Target, a BON domain-containing protein from Nitrogeniibacter: MNTRLAYAAVLVTTAAAFGLARPVSAGDAGSFYRMAMSEAAADAAIKGKVEAVLAMERTLHGTDILVDVKGGVILLSGEVDTAGQRDKAGRLASGVEGVKKVMNELMVGEHG

Starting binder, a nanobody: DVQLVESGGGLVQAGGSLRLSCAASGFTISDNSMYWGRQAPGKGREWVSGIYHFDGITAYASSVKGRFTISRDNAKNTLYLQMNNLKPEDTALYYCVKAVSEVDEDGNIVTLSYYWGQGTQVTVSS

Folding the sequences together gives this model.
């Protein structure tokens, strides 16, 4: 545990730890981080979770699946080897908290 | 009837550039996810790039990222692939691809099939 992890600026959510000396004046947080920034932070968190879930799934090992998130909607793009992998990736992504819809646009590749 | 007609291929020296075009008919390009695929001699077809109906996001295979740019002109119903810094390993028949999406039982969208064009040959000499 790292108190300075508040700066876990490694992620957008680290913004939440910044109740720095400034009283979290509505002005600073509101004007700098509008509703769009709040949505972006949520989307980044969802993206990370989806990526982690896909990376942990052994049946997807070796595939190059790209994850994009906007407004809680997931786009899966890239290429997988089988329809089963495409379907598995979609199911895993849809199970992540905060996901509203999955656009599973993975292409099932050919192997000659 | 869905129709995809690619053009703009040719012979080019390594390091050169080409712009491929895909004239689409029978559907509105901006209402669909579109891809470029390619097939090198003796190999299967592979995904190169996509431009997606969802928010117009673009994506690229790692082998072409930073060198290729997918785009579209909705007024002309035409998809493009700008290929820069071409390498001999980019030699392939390049295909315009229309995704065919279905809504699954959970309300999610899944691409299950594709329309492929006839392809345009790109040959990169060393």
């Amino acid at each position: 545990m790292n108190t300075r992890l508040a700066y876990a600026a490694v992620l957008v959510t680290t913004a939440a730890a910044f109740g720095l000396a400034r009283p979290v004046s509505a002005g600073d947080a509101g004007s700098f981080y509008r509703m769009a920034m709040s949505e972006a932070a949520a989307d980044a968190a969802i993206k990370g979770k989806v990526e982690a879930v896909l990376a942990m799934e052994r049946t997807l090992h070796g595939t190059d699946i790209l994850v994009d998130v906007k407004g809680g909607v997931i786009l899966l793009s890239g290429e997988v080897d089988t329809a089963g992998q495409r379907d598995k990736a979609g199911r895993l992504a849809s199970g992540v908290e905060g996901v509203k819809k999955v656009m599973n646009e993975l292409m099932v590749g050919e192997h000659g | 009837d869905v129709q995809l007609v690619e053009s703009g291929g040719g012979l080019v020296q390594a390091g050169g550039s080409l712009r491929l075009s895909c004239a689409a008919s029978g559907f509105t390009i901006s209402d669909n996810s579109m891809y470029w695929g390619r097939q090198a001699p003796g190999k299967g077809r592979e995904w190169v790039s996509g431009i997606y109906h969802f928010d117009g996001i673009t994506a690229y295979a790692s082998s072409v990222k930073g060198r290729f740019t997918i785009s579209r002109d909705n007024a002309k119903n035409t998809l493009y692939l700008q290929m820069n810094n071409l390498k001999p390993e980019d030699t392939a028949l390049y295909y315009c691809v229309k995704a065919v999406s279905e809504v699954d039982e959970d309300g999610n969208i899944v691409t299950l099939s594709y329309y492929w064009g006839q392809g345009t040959q790109v040959t990169v000499s060393s």

The site centres on the target's V102 to V108 stretch and neighbouring strands. The binder's CDR3 loop pairs backbone to backbone with target V102 and N104, CDR1 meets target E105, CDR2 lies over target K70 and L75, and framework tryptophans touch target M107.

Numbering is sequential along each chain, not an antibody scheme, and residues are the binder's unless marked as the target's. All structures and binding outcomes here are computed, not measured.

## Mutant 1

Q: I109 pairs with target V102 and N104 and touches target M103, while V110 rests against target R86 and N104. Would I109V with V110T be a gain or a loss for binding?

A: A predicted gain, and both edits are kept. The new residues make the same contacts, so the cause is unclear and neither edit can take the credit alone.

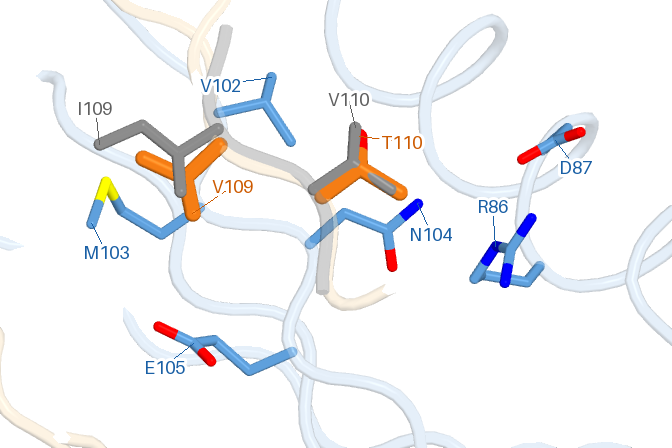
I109V and V110T near target R86 and V102 to E105, with old side chains gray, new ones orange and target residues blue. Only one of the repeated predictions is pictured each time, with dashes for its possible hydrogen bonds; the text goes by what most predictions agree on, which may be fewer bonds.

## Mutant 2

Q: S101, G107 and L112 only graze target E105, K101 and R86, respectively. Is the combination S101D, G107E and L112Y affinity-enhancing, affinity-reducing or affinity-neutral?

A: Affinity-reducing in the model, so it is dropped. E107 and Y112 stay peripheral, and F54 loses target K70. D101 puts a negative charge near target E105, so repulsion may contribute.

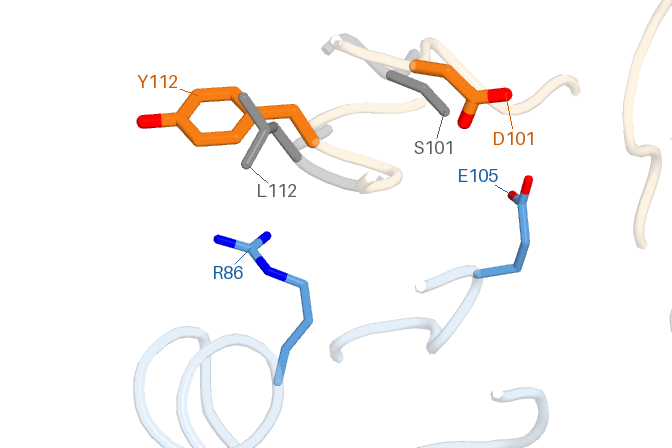
S101D and L112Y with target R86 and E105.

## Mutant 3

Q: F54 touches target K70, V73 and M103, V109 pairs with the target strand, and T110 meets target R86 and N104. True or false: F54M, V109P and T110S together would boost affinity.

A: False; predicted affinity falls sharply, and the edits are discarded. No reliable bound arrangement emerges. Proline lacks the backbone NH used in strand pairing, making V109P a plausible but unproven cause.

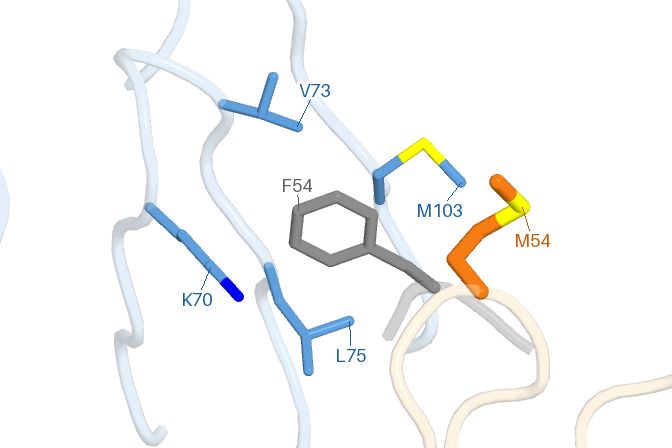
F54M laid onto the earlier pose, with target K70, V73, L75 and M103.

## Mutant 4

Q: Y52 lies against target L75, S77 and E105, and L112 brushes target R86. Y114 touches target M107 and hydrogen-bonds to the backbone on either side. Would Y52N, L112G and Y114H be a gain or a loss?

A: A large predicted loss, and the set is rejected. The binder cannot be placed with confidence. Histidine may fall short of Y114's partners, though the edits cannot be separated here.

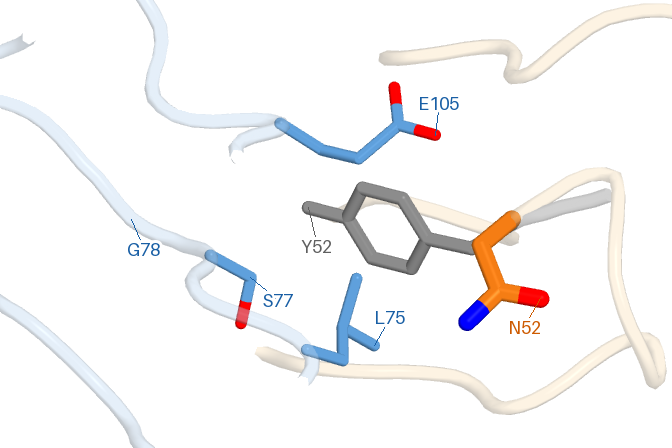
Y52N laid onto the earlier pose, with target L75, S77 and E105.

## Mutant 5

Q: H53 has no consistent contact with the target. Is H53Y affinity-enhancing, affinity-reducing or affinity-neutral?

A: Affinity-enhancing, by prediction, and it joins the best design so far. Y53 has no consistent contact either, leaving the gain unexplained.

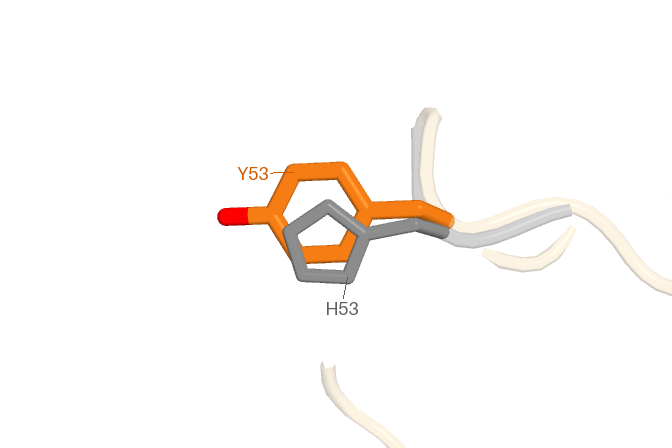
H53Y, with no target residue close enough to draw.

## Mutant 6

Q: L112 makes only glancing contact with target R86. True or false: L112V would boost affinity.

A: False; computed affinity drops steeply, so L112 stays. V112 finds no steady partner and the binder shifts, separating R45 from target E110 and W116 from target M107. In this sequence, the edit may disturb how CDR3 sits.

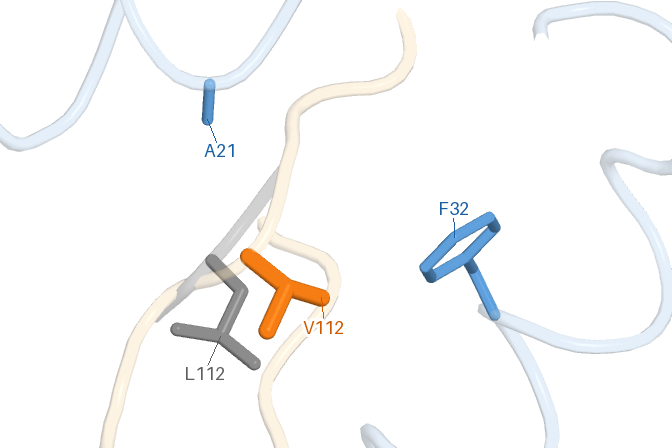
L112V with target A21 and F32, the old binder laid onto the new pose.

## Mutant 7

Q: T111 hydrogen-bonds to target R86 and N104 through its backbone, and to target E105 through its hydroxyl. Would T111E be a gain or a loss?

A: A large loss in the prediction, and it is not kept. The model finds no convincing placement. A longer, negative side chain probably fits poorly beside target E105.

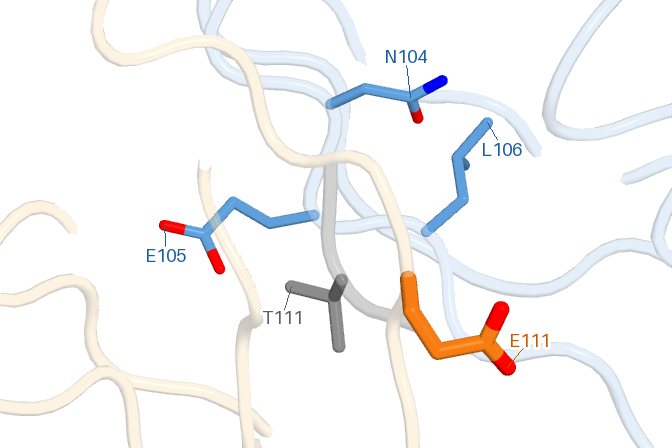
T111E laid onto the earlier pose, with target N104, E105 and L106.

## Mutant 8

Q: D55 touches target K70 and forms a salt bridge with it. Does D55L enhance affinity, reduce it or leave it level?

A: It enhances predicted affinity and is carried forward. L55 gives up the salt bridge but still lies against target K70. Leucine may suit lysine's hydrocarbon stem, and exposed salt bridges often contribute little.

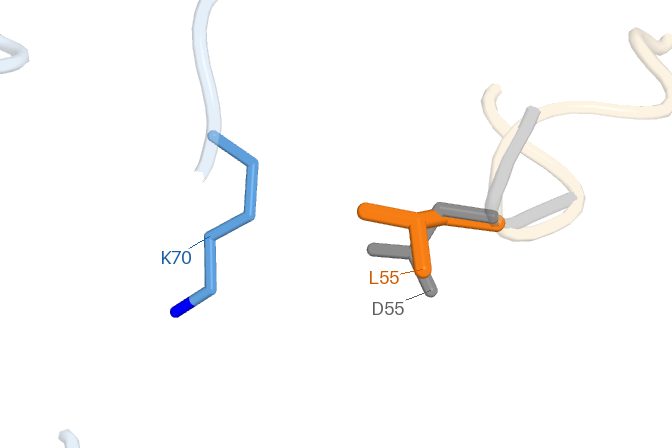
D55L with target K70.

## Mutant 9

Q: Y35 hydrogen-bonds to the backbone of target E105 and touches target M107. True or false: Y35T would boost affinity.

A: False; modelled affinity stays about level, and Y35 remains. T35 keeps the contact with target M107 without the hydrogen bond, suggesting that this bond adds little.

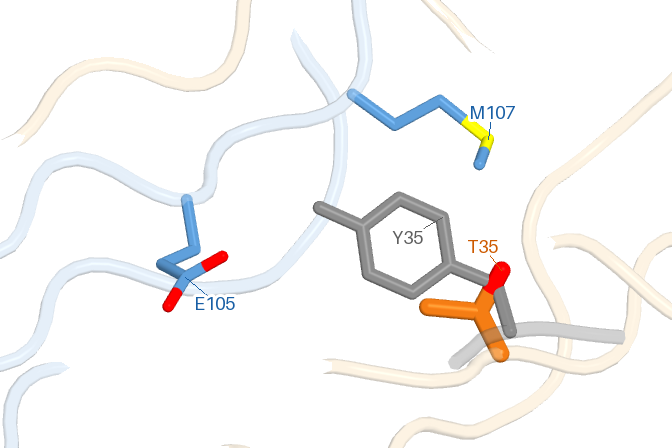
Y35T with target E105 and M107.

## Mutant 10

Q: Y114 rests on target M107 and hydrogen-bonds to the backbone of target L106 and V108. Would Y114L be a gain or a loss?

A: A large computed loss, so Y114 stays. The binder shifts, and L114 meets target F32 and Y33 instead. Tyrosine's ring and hydroxyl probably anchor the original placement in a way leucine cannot.

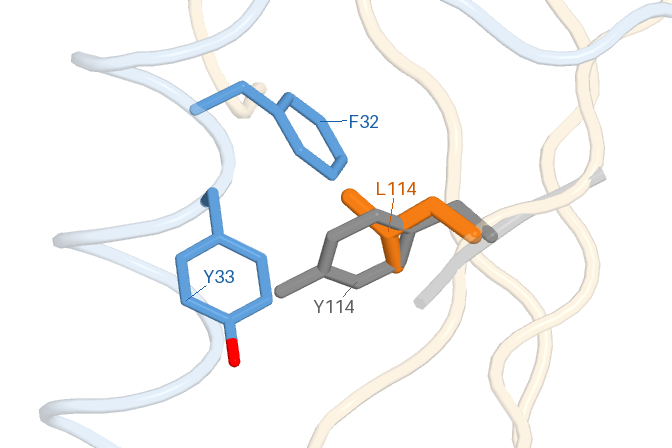
Y114L with target F32 and Y33, the old binder laid onto the new pose.

## Mutant 11

Q: T111 bonds to target R86, N104 and E105, while Y114 holds target L106 to V108. Is T111Y with Y114D affinity-enhancing, affinity-reducing or affinity-neutral?

A: Strongly affinity-reducing in the model, and both are dropped. Y111 keeps the backbone bonds and touches target E105 to M107, but loses the side-chain hydrogen bond. D114 hardly reaches target M107. Either edit could be responsible.

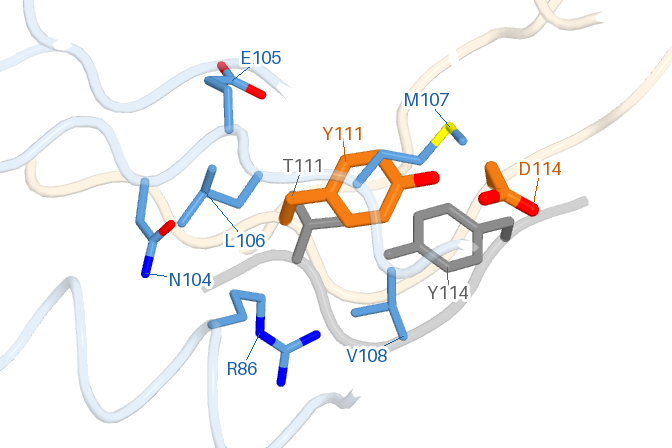
T111Y and Y114D with target R86 and N104 to V108.

## Mutant 12

Q: L55 leans on target K70, and T111 bonds to target R86, N104 and E105. True or false: L55F with T111D would boost affinity.

A: False; expected affinity goes far down, and neither is kept. F55 still touches target K70. D111 forms a salt bridge with target R86 but loses threonine's hydrogen bonds. Disrupted strand pairing may outweigh the new attraction, although L55F could also contribute.

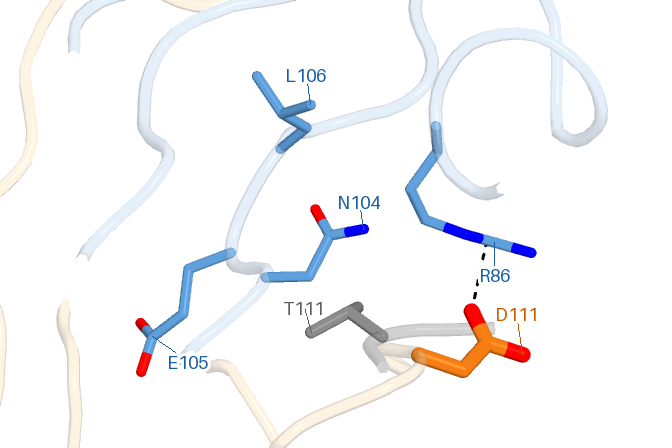
T111D with target R86 and N104 to L106.

## Mutant 13

Q: S33 and Y35 both hydrogen-bond to target E105, and Y35 also touches target M107. Would S33R with Y35E be a gain or a loss?

A: A large predicted loss, so the pair is rejected. There is no dependable complex to inspect. Arginine may crowd the space serine occupied, and glutamate may repel target E105.

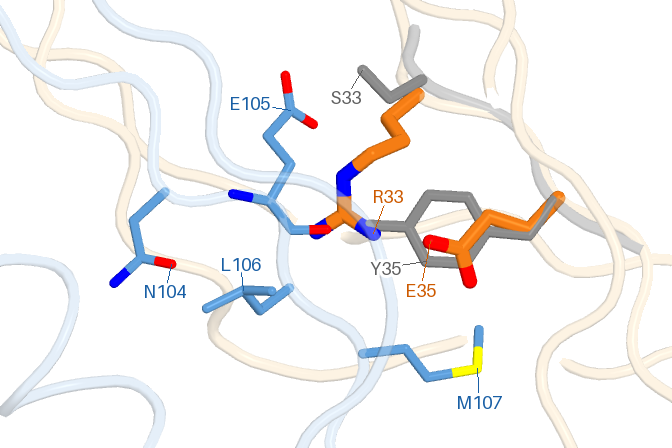
S33R and Y35E laid onto the earlier pose, with target N104 to M107.

## Mutant 14

Q: Y52 touches target L75, S77 and E105, L112 skims target R86, and S113 has no steady partner. Would Y52N, L112V and S113G enhance affinity, reduce it or leave it level?

A: They enhance predicted affinity, and all three enter the best design so far. N52 touches target L75, M103 and E105, hydrogen-bonding to the last. Y53 now reaches target M103, while V112 and G113 make little or no contact.

The new bond may help, but Y52N and L112V each appeared in a much poorer mutant. Their effects seem to depend on context, perhaps with glycine letting the loop accommodate valine.

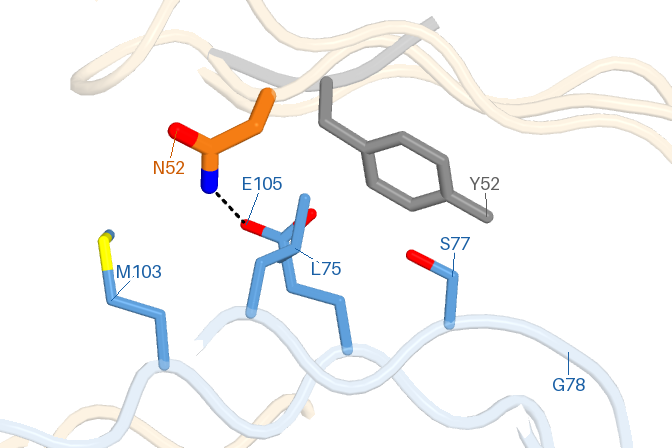
Y52N with target L75, S77, M103 and E105.

## Mutant 15

Q: T111 now bonds only through its backbone, to target R86 and N104. True or false: T111W would boost affinity.

A: False; predicted affinity falls heavily, and T111 stays. W111 retains those bonds and touches target E105, but Y35 loses target E105 and Y114 loses target M107. The bulky ring probably displaces its neighbours.

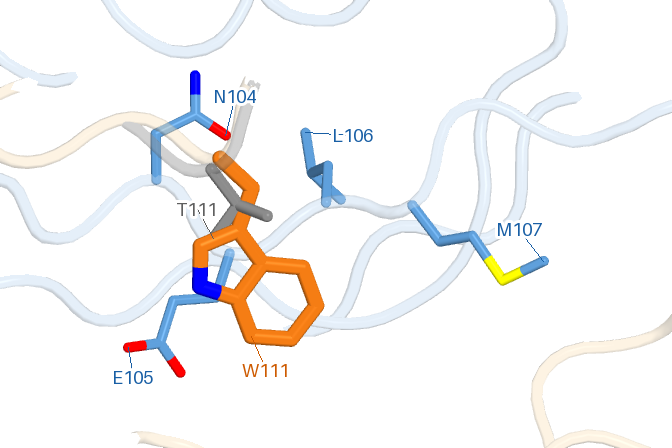
T111W with target N104 to M107.

## Mutant 16

Q: S33 hydrogen-bonds to target E105, while V109 pairs with target V102 and N104 and touches target M103. Would S33T with V109I be a gain or a loss?

A: Neither; predicted binding is about the same, and the edits are not adopted. Those contacts persist, and T33 gains packing against target E105 as Y35 loses it. These conservative edits seem to preserve the local fit.

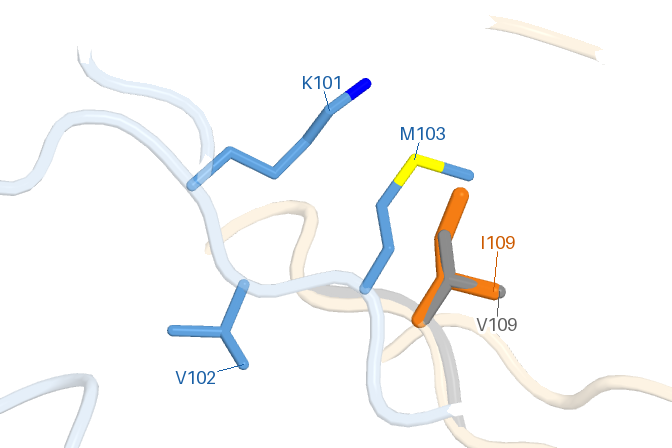
V109I with target K101, V102 and M103.

## The resulting design

Best design overall: DVQLVESGGGLVQAGGSLRLSCAASGFTISDNSMYWGRQAPGKGREWVSGINYFLGITAYASSVKGRFTISRDNAKNTLYLQMNNLKPEDTALYYCVKAVSEVDEDGNVTTVGYYWGQGTQVTVSS

It carries Y52N, H53Y, D55L, I109V, V110T, L112V and S113G. It is predicted to bind far better than the start, with a confidently modelled interface.

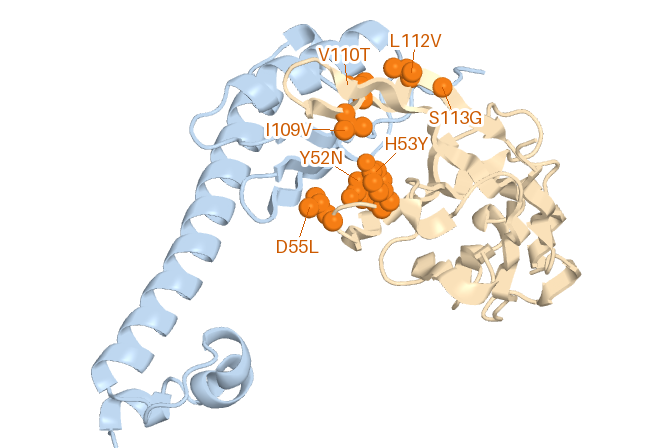
The whole final complex, with the target pale blue, the binder pale orange and side chains that differ from the start as orange spheres.

The predictions favor a binder whose backbone at 109 and 111 pairs with target V102 and N104. Valine or isoleucine suits 109, and small, neutral threonine suits 111. Tyrosine at 114 supplies a ring for target M107 and a hydroxyl for the nearby backbone. W47 and W116 also cover that methionine, while R45 pairs with target E110.

Around target E105, they favor small, neutral hydrogen-bond donors such as S33 and N52, the latter in company with V112 and G113. They also favor aromatic Y53 and F54 by target M103, and leucine over aspartate at 55 against target K70.

They argue against bulky or acidic residues at 111 and against replacing Y114. With less certainty, because these came in combinations, they also discourage proline at 109, arginine at 33 and added negative charge near target E105.